A glutamate on a helix of the bacterial phosphocarrier protein HPr sits at the heart of this site. It belongs to an acidic stretch beside a second helix that offers leucine, lysine, alanine and glutamine.

The target sequence is: MHQRTVAVGSRSGLHARPASLFVKAATQQPVKVTIGRDGESAVDARSLLSVLALGALHGESVVLTAEGDGAEAAVEELATLLLRDLDATP

The binder, a nanobody, starts as: EVQLLESGGGEVQPGGSLRLSCAASGFTLSDYVMHWYRQAPGKQREWVSTITRKGRPAYAESVKGRFTISRDNAKNTLYLQMSSLRAEDTAVYYCARLDDYDGGEMVWGQGTLVTVKP

The predicted pose of the binder on its target:
């Protein structure tokens, strides 16, 4: 099991575009990753509906969890993505 | 511009070895989680190996003990040392990293073909 706690960097939080990008990245990982608030039920990072329902706000801490081969890299890669402000104009 | 260029593929006999290289340009390789994937004819692309930014490797069960991922940060190059090759390892091998701009997509190289002849 590998876990990492990160603050959501996107100014709008995990909504619309930032959530979509995060879910796409989670789908690319070799293992299932879950995301949730500390002390709460985690949801499947590959489910856009579940990630949107989580509704994490800018600056709010969330916990990423994964198990299996490649879990450390998956959590690290998704955590790095969450730390970025994905609302910044490309 | 970000580019990944795989090389080192070729034909080998069962039990043989190859080392694949992935030359990275436009970014510092050690700042990213780097992956190897492969795609056999008629199959979906499958994960092979990953190396974290700190250099910690992970492998798919099918290649554990036979393949070694590594990198040379001075050359900005990712490697996959393959040994004890089998016919089932025949595939086009790709290196990849997550795209900073479109985080839902991987940046892929062109691929290098590995053929293990029976």
């Amino acid at each position: 099991m590998h876990q990492r706690t990160v603050a959501v960097g996107s100014r709008s939080g995990l909504h619309a575009r930032p959530a979509s990008l995060f879910v796409k990245a989670a789908t690319q990982q070799p293992v299932k990753v879950t995301i949730g608030r500390d002390g709460e039920s985690a949801v499947d990072a590959r489910s856009l509906l579940s990630v949107l329902a989580l509704g994490a706000l800018h600056g709010e801490s969330v916990v990423l969890t994964a198990e299996g081969d490649g879990a450390e890299a998956a959590v690290e890669e998704l955590a790095t993505l969450l730390l970025r402000d994905l609302d910044a104009t490309p | 511009e970000v580019q990944l260029l795989e090389s080192g593929g070729g034909e080998v006999q069962p039990g043989g070895s190859l080392r694949l290289s992935c030359a990275a340009s436009g970014f510092t390789l050690s700042d990213y989680v780097m992956h190897w994937y492969r795609q056999a004819p008629g199959k979906q692309r499958e994960w092979v190996s990953t190396i974290t930014r700190k250099g910690r490797p992970a492998y798919a069960e099918s290649v554990k003990g036979r393949f070694t991922i590594s990198r040379d940060n001075a050359k900005n190059t990712l490697y996959l040392q393959m040994s004890s090759l089998r016919a089932e390892d025949t595939a086009v091998y790709y290196c990849a990293r997550l795209d900073d701009y479109d985080g839902g997509e991987m940046v892929w190289g062109q691929g290098t073909l590995v053929t293990v002849k029976p």

All structures and binding outcomes here come from computation, and none has been measured. Residues are numbered sequentially along each chain, not by an antibody scheme. Each mutant is compared with the parent sequence, meaning the best design so far.

## Mutant 1

Is V33F, at a CDR1 valine resting against target E76 and E77, predicted to weaken or strengthen binding?

Result: Neither; it is about steady, and the parent sequence stays. The ring touches the same glutamates. Binder E61 gains a backbone hydrogen bond to target D69 while binder R53 loses its salt bridge to target E76, so the changes may cancel.

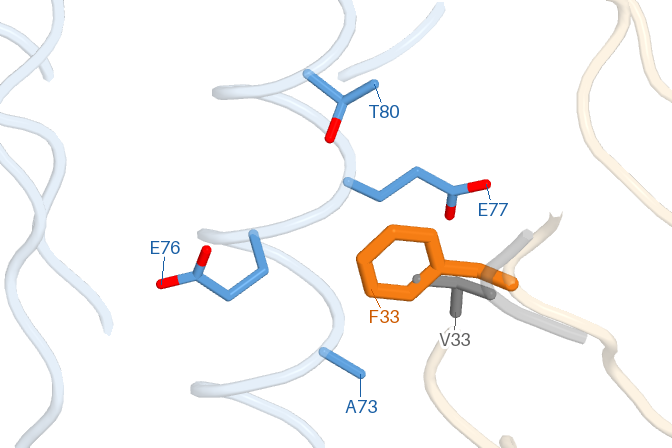
V33F, with the old side chain gray, the new one orange, and target A73, E76, E77 and T80 blue. The close-ups each come from a single predicted structure, whose polar contacts are dashed; a bond that most other predictions lack is treated as absent in the text.

## Mutant 2

D100G, D102G and G104D alter CDR3, where D100 forms a salt bridge with target R84, D102 grazes target L21, and G104 skims target L21, K24, A25 and Q28. Do they tighten or loosen the modelled complex?

Result: They loosen it greatly, leaving no reliable pose. Losing the salt bridge or crowding the helix with aspartate could be responsible.

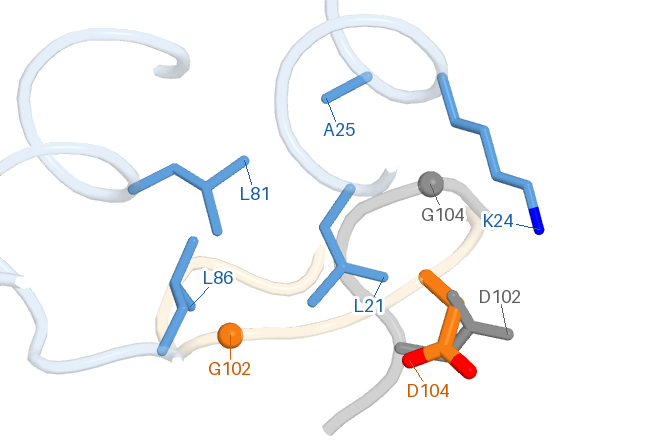
G104D and D102G, laid onto the parent's pose, near target L21, K24, A25 and L81.

## Mutant 3

V33F returns with Y101V and G103P. Binder V33 meets target E76 and E77, Y101 leans on target P90, and G103 brushes target L21, A25 and L81. Is this mutant predicted to bind less effectively?

Result: No, more effectively, and it becomes the parent sequence. V101 makes a backbone hydrogen bond to target R17, P103 nestles against target L21 and L81, and binder D102 pairs with target K24. Since V33F alone is neutral, the CDR3 mutations probably contribute, perhaps by covering the leucines.

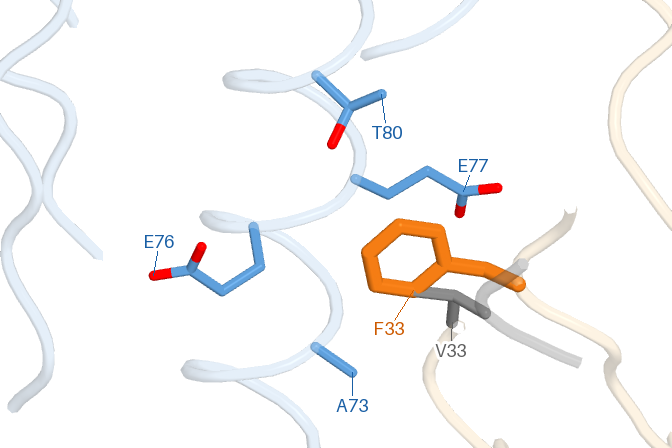
V33F beside target A73, E76, E77 and T80.

## Mutant 4

D102E, P103D and E105R replace residues that respectively pair with target K24, cover its L21 and L81, and graze its Q28. Does predicted binding weaken or strengthen?

Result: It weakens sharply, and the binder cannot be placed with confidence. A carboxylate facing two leucines is one plausible cause.

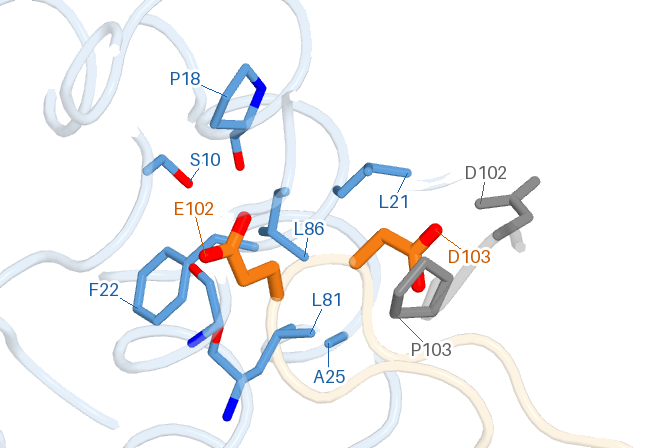
P103D and D102E, laid onto the parent's pose, with target residues including L21, A25, L81 and R84.

## Mutant 5

In the model, does F33A, which removes the ring lying on target E76 and E77, tighten or loosen the complex?

Result: It loosens the complex. Alanine reaches only target E77, probably being too short to span both glutamates. Binder L98 also loses its contact with that residue, and binder D102 its salt bridge to target K24.

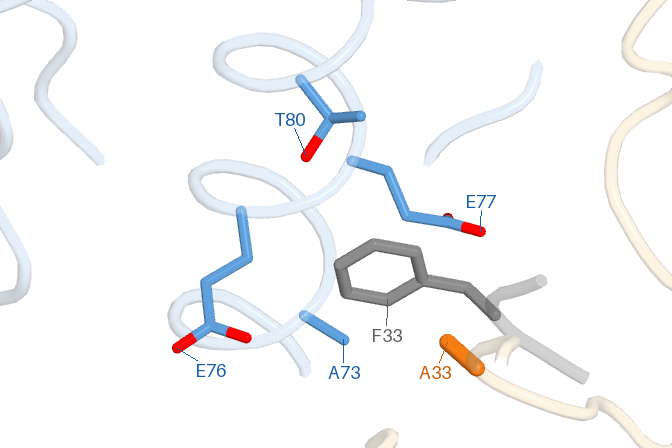
F33A beside target A73, E76, E77 and T80.

## Mutant 6

Is T52F, at a CDR2 threonine touching only target A73, expected to make the binder less effective?

Result: No, more effective in the model, and F52 joins the parent sequence. The ring spreads over target E72, A73 and E76, while binder F33 now reaches target T80. Glutamates have nonpolar stems, and covering them seems to outweigh the hydrogen bonds lost by binder Y37 and R53.

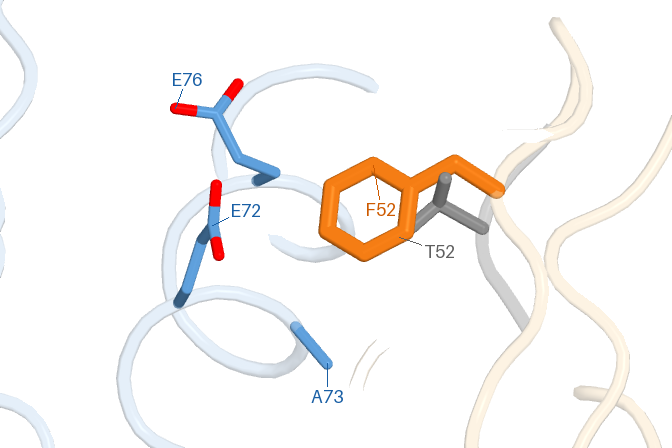
T52F beside target E72, A73 and E76.

## Mutant 7

Does F33V, replacing a ring that now spans target E76, E77 and T80, weaken or strengthen predicted binding?

Result: It weakens it greatly. Valine holds only target E77, although binder R53 regains its salt bridge to target E76. Valine and phenylalanine are about equal in the starting design, so the ring's value appears to depend on its surroundings, possibly binder F52.

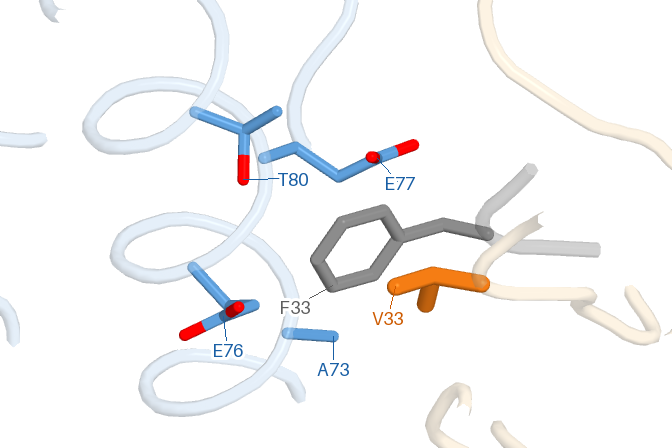
F33V beside target A73, E76, E77 and T80.

## Mutant 8

Does F52R, exchanging the ring over target E72, A73 and E76 for a positive charge, tighten or loosen the modelled complex?

Result: It loosens it considerably. Arginine still touches target E72 and A73 and forms a salt bridge with the former, but leaves target E76. An exposed charge pair, competing with water, may be worth less than the ring's broad contact.

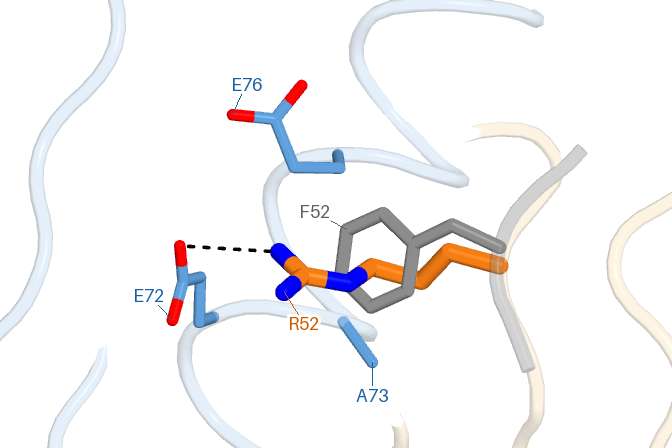
F52R beside target E72, A73 and E76.

## Mutant 9

Is R56H, at a CDR2 arginine salt-bridged to target E72, predicted to render the binder less effective?

Result: No; it is about equally effective, and the parent sequence keeps R56. Histidine hydrogen-bonds to the same glutamate, suggesting that a polar partner is enough here.

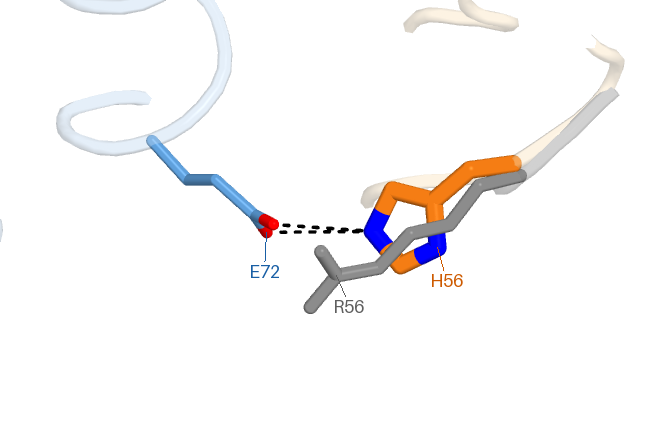
R56H beside target E72.

## Mutant 10

F33V, F52T and P103G restore starting residues. Binder F33 covers target E76, E77 and T80, F52 covers target E72, A73 and E76, and P103 covers target L21 and L81. Does computed binding weaken or strengthen?

Result: It weakens markedly. V33 misses target T80, T52 keeps only target A73, and G103 hardly reaches the leucines. Losing both aromatic rings probably explains much of this, as F33V alone is costly.

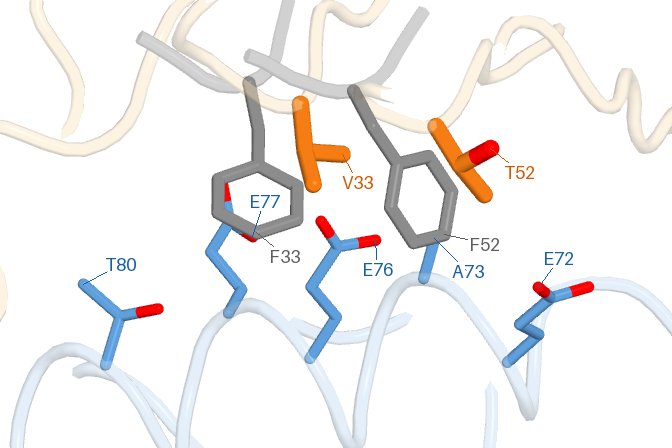
F33V and F52T beside target E72, A73, E76, E77 and T80.

## Mutant 11

In the model, does F33R, at the ring on target E76, E77 and T80, tighten or loosen the complex?

Result: It loosens it, even though arginine forms a salt bridge with target E77 and hydrogen bonds to target T80 and the E76 backbone. Binder L98 comes away from target Q28 and E77, so the polar gains may not repay the disturbed packing.

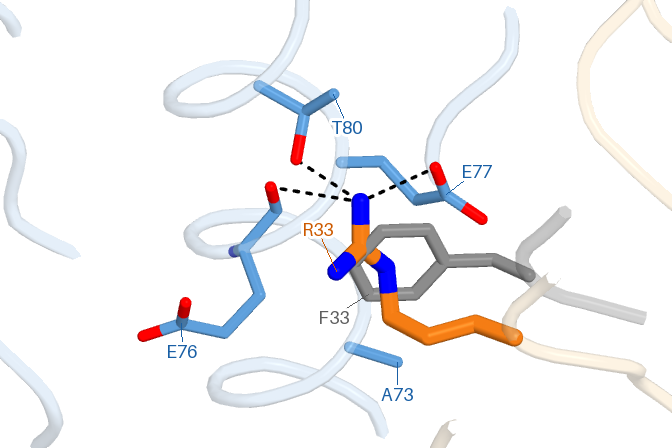
F33R beside target A73, E76, E77 and T80.

## Mutant 12

F33N, F52D and R56K replace both rings on the acidic helix and the arginine paired with target E72. Is the binder predicted to be less effective?

Result: Yes, far less. K56 keeps the salt bridge, and N33 touches target E77 and hydrogen-bonds to the target's A73 backbone. D52, however, sits close to target E72, and that repulsion likely compounds the lost packing.

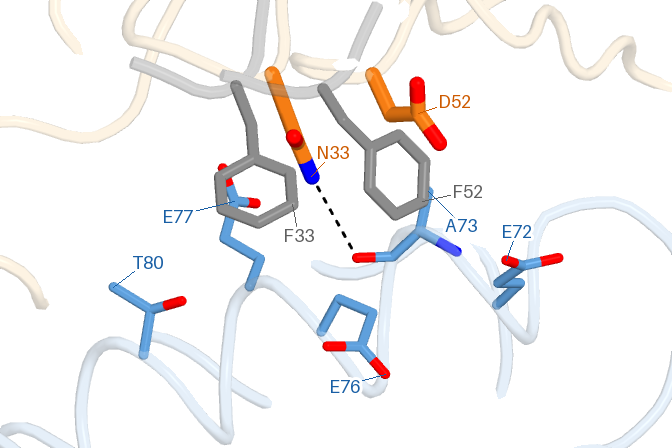
F33N and F52D beside target E72, A73, E76, E77 and T80.

## Mutant 13

F33L, L98D and D100M change the ring on target E76, E77 and T80, a CDR3 leucine against target Q28 and E77, and an aspartate now just grazing target R84. Does predicted binding weaken or strengthen?

Result: It weakens severely, with no dependable pose. Aspartate near target E77 could be repelled, though the three effects cannot be separated.

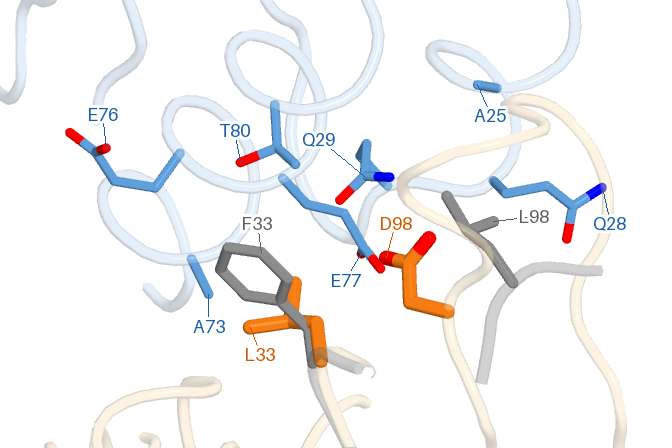
F33L and L98D, laid onto the parent's pose, with target residues including Q28, E76, E77 and T80.

## Mutant 14

F33I, L98V and G104P alter the same ring and leucine, plus a glycine with a backbone hydrogen bond to target Q28. Do they tighten or loosen the modelled complex?

Result: They loosen it greatly. I33 misses target T80 and V98 misses target Q28. P104 keeps the hydrogen bond and meets target L21 and L81, but binder P103 loses the former. The shorter reach at 33 and 98 may be to blame.

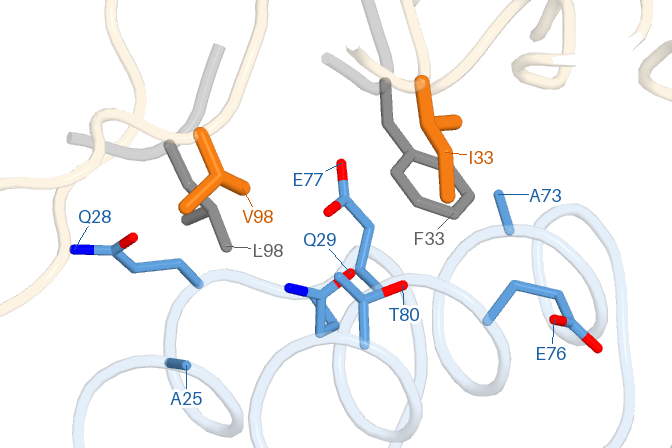
F33I and L98V with target residues including Q28, E76, E77 and T80.

## Mutant 15

D31R, F52T and R53Y change a CDR1 residue with no stable contact, the ring on target E72, A73 and E76, and an arginine brushing target T80. Is binding expected to be less effective?

Result: Yes, much less. T52 touches only target A73, and binder F33 loses target T80. R31 and Y53 engage no more than their predecessors, making the missing ring the likeliest cause.

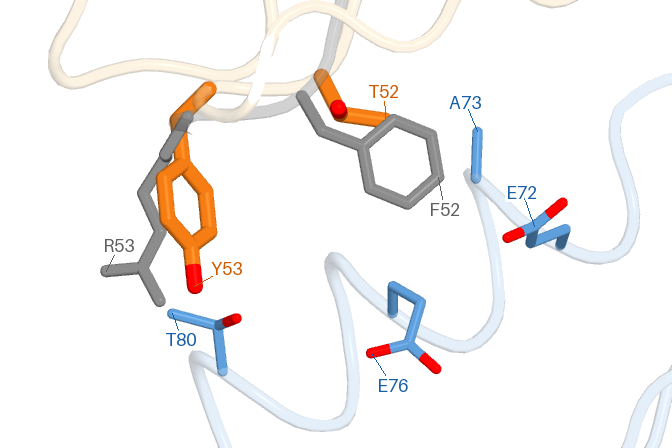
F52T and R53Y beside target E72, A73, E76 and T80.

## Mutant 16

F52I, V101D and G104Q replace that same ring, a valine grazing target R17, and the glycine hydrogen-bonded to target Q28. Does modelled binding weaken or strengthen?

Result: It weakens sharply. I52 retains only target E76, D101 finds no lasting partner, and Q104 touches target K24 without the hydrogen bond. A branched side chain may substitute poorly for a flat ring, though the CDR3 mutations could also matter.

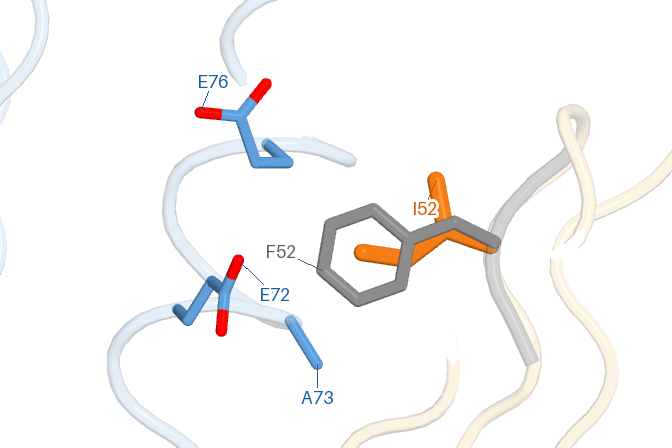
F52I beside target E72, A73 and E76.

## Mutant 17

Does M106N, at a CDR3 methionine lying against target Q28, tighten or loosen the computed complex?

Result: It loosens it drastically, and no trustworthy pose emerges. Short, polar asparagine presumably cannot replace methionine's packing or its support of the loop.

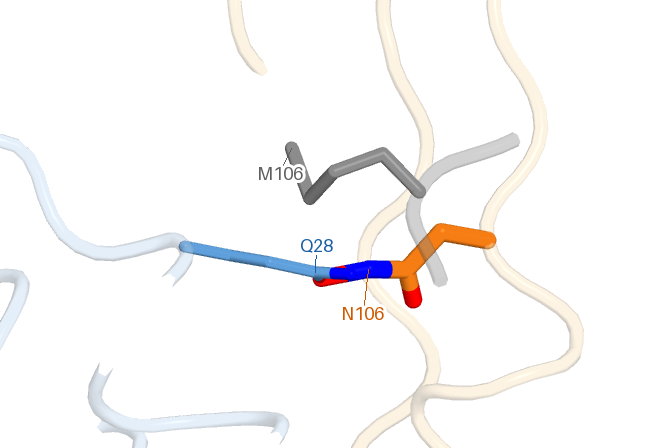
M106N beside target Q28.

## Mutant 18

D102R, P103G and G104A rework CDR3, where D102 brushes target L21 and K24, P103 covers target L21 and L81, and G104 hydrogen-bonds to target Q28. Is the binder predicted to be less effective?

Result: No, more effective, and all three mutations are kept. A104 settles against target L21, K24 and A25, while G103 makes only glancing contact and R102 none that lasts. Binder D100 regains its salt bridge to target R84, L98 reaches target A25, and R53 meets target T80. The loop may seat better, but no single mutation can be credited.

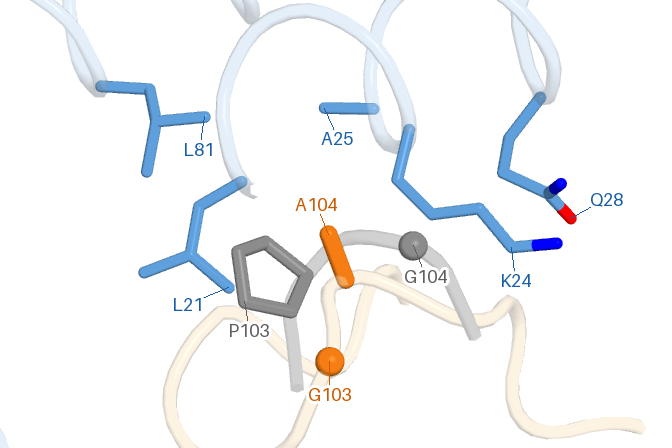
G104A and P103G beside target L21, K24, A25, Q28 and L81.

## What HPr wants from a binder

Mutant 18 is the best design overall, predicted to bind far better than the start. It carries V33F, T52F, Y101V, D102R and G104A.

Its sequence is: EVQLLESGGGEVQPGGSLRLSCAASGFTLSDYFMHWYRQAPGKQREWVSTIFRKGRPAYAESVKGRFTISRDNAKNTLYLQMSSLRAEDTAVYYCARLDDVRGAEMVWGQGTLVTVKP

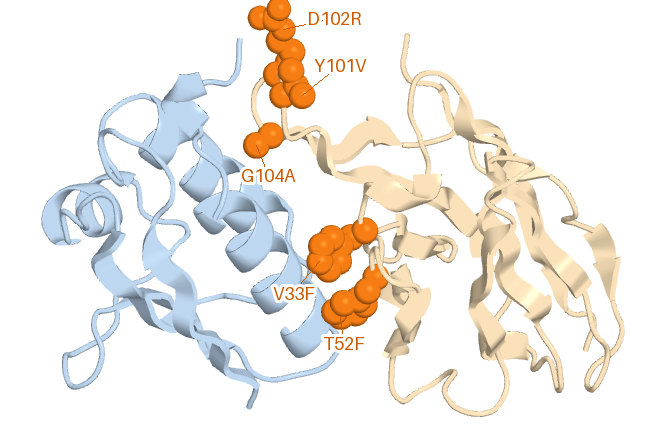
The final complex, with the target pale blue, the binder pale orange, and side chains that differ from the start as orange spheres.

The predictions favor phenylalanines at binder positions 33 and 52, together covering target E72, A73, E76, E77 and T80. Acidic as this helix is, arginine does worse at either position. Polar contacts lie around the rings: binder H35 hydrogen-bonds to target E77, and either arginine or histidine at 56 serves target E72. Framework W47 rests on target P30, D69 and G70.

In CDR3, the favored design places nonpolar L98, A104 and M106 along the target helix from L21 to Q28, flanked by salt bridges from binder D100 to target R84 and binder E105 to target K24. Of these, only M106 is tested alone.

The predictions argue against shrinking either ring or putting asparagine at 106. Less certainly, because those mutations come in groups, they also argue against aspartate at binder positions 52, 98, 103 and 104, where it would face acidic or nonpolar surface.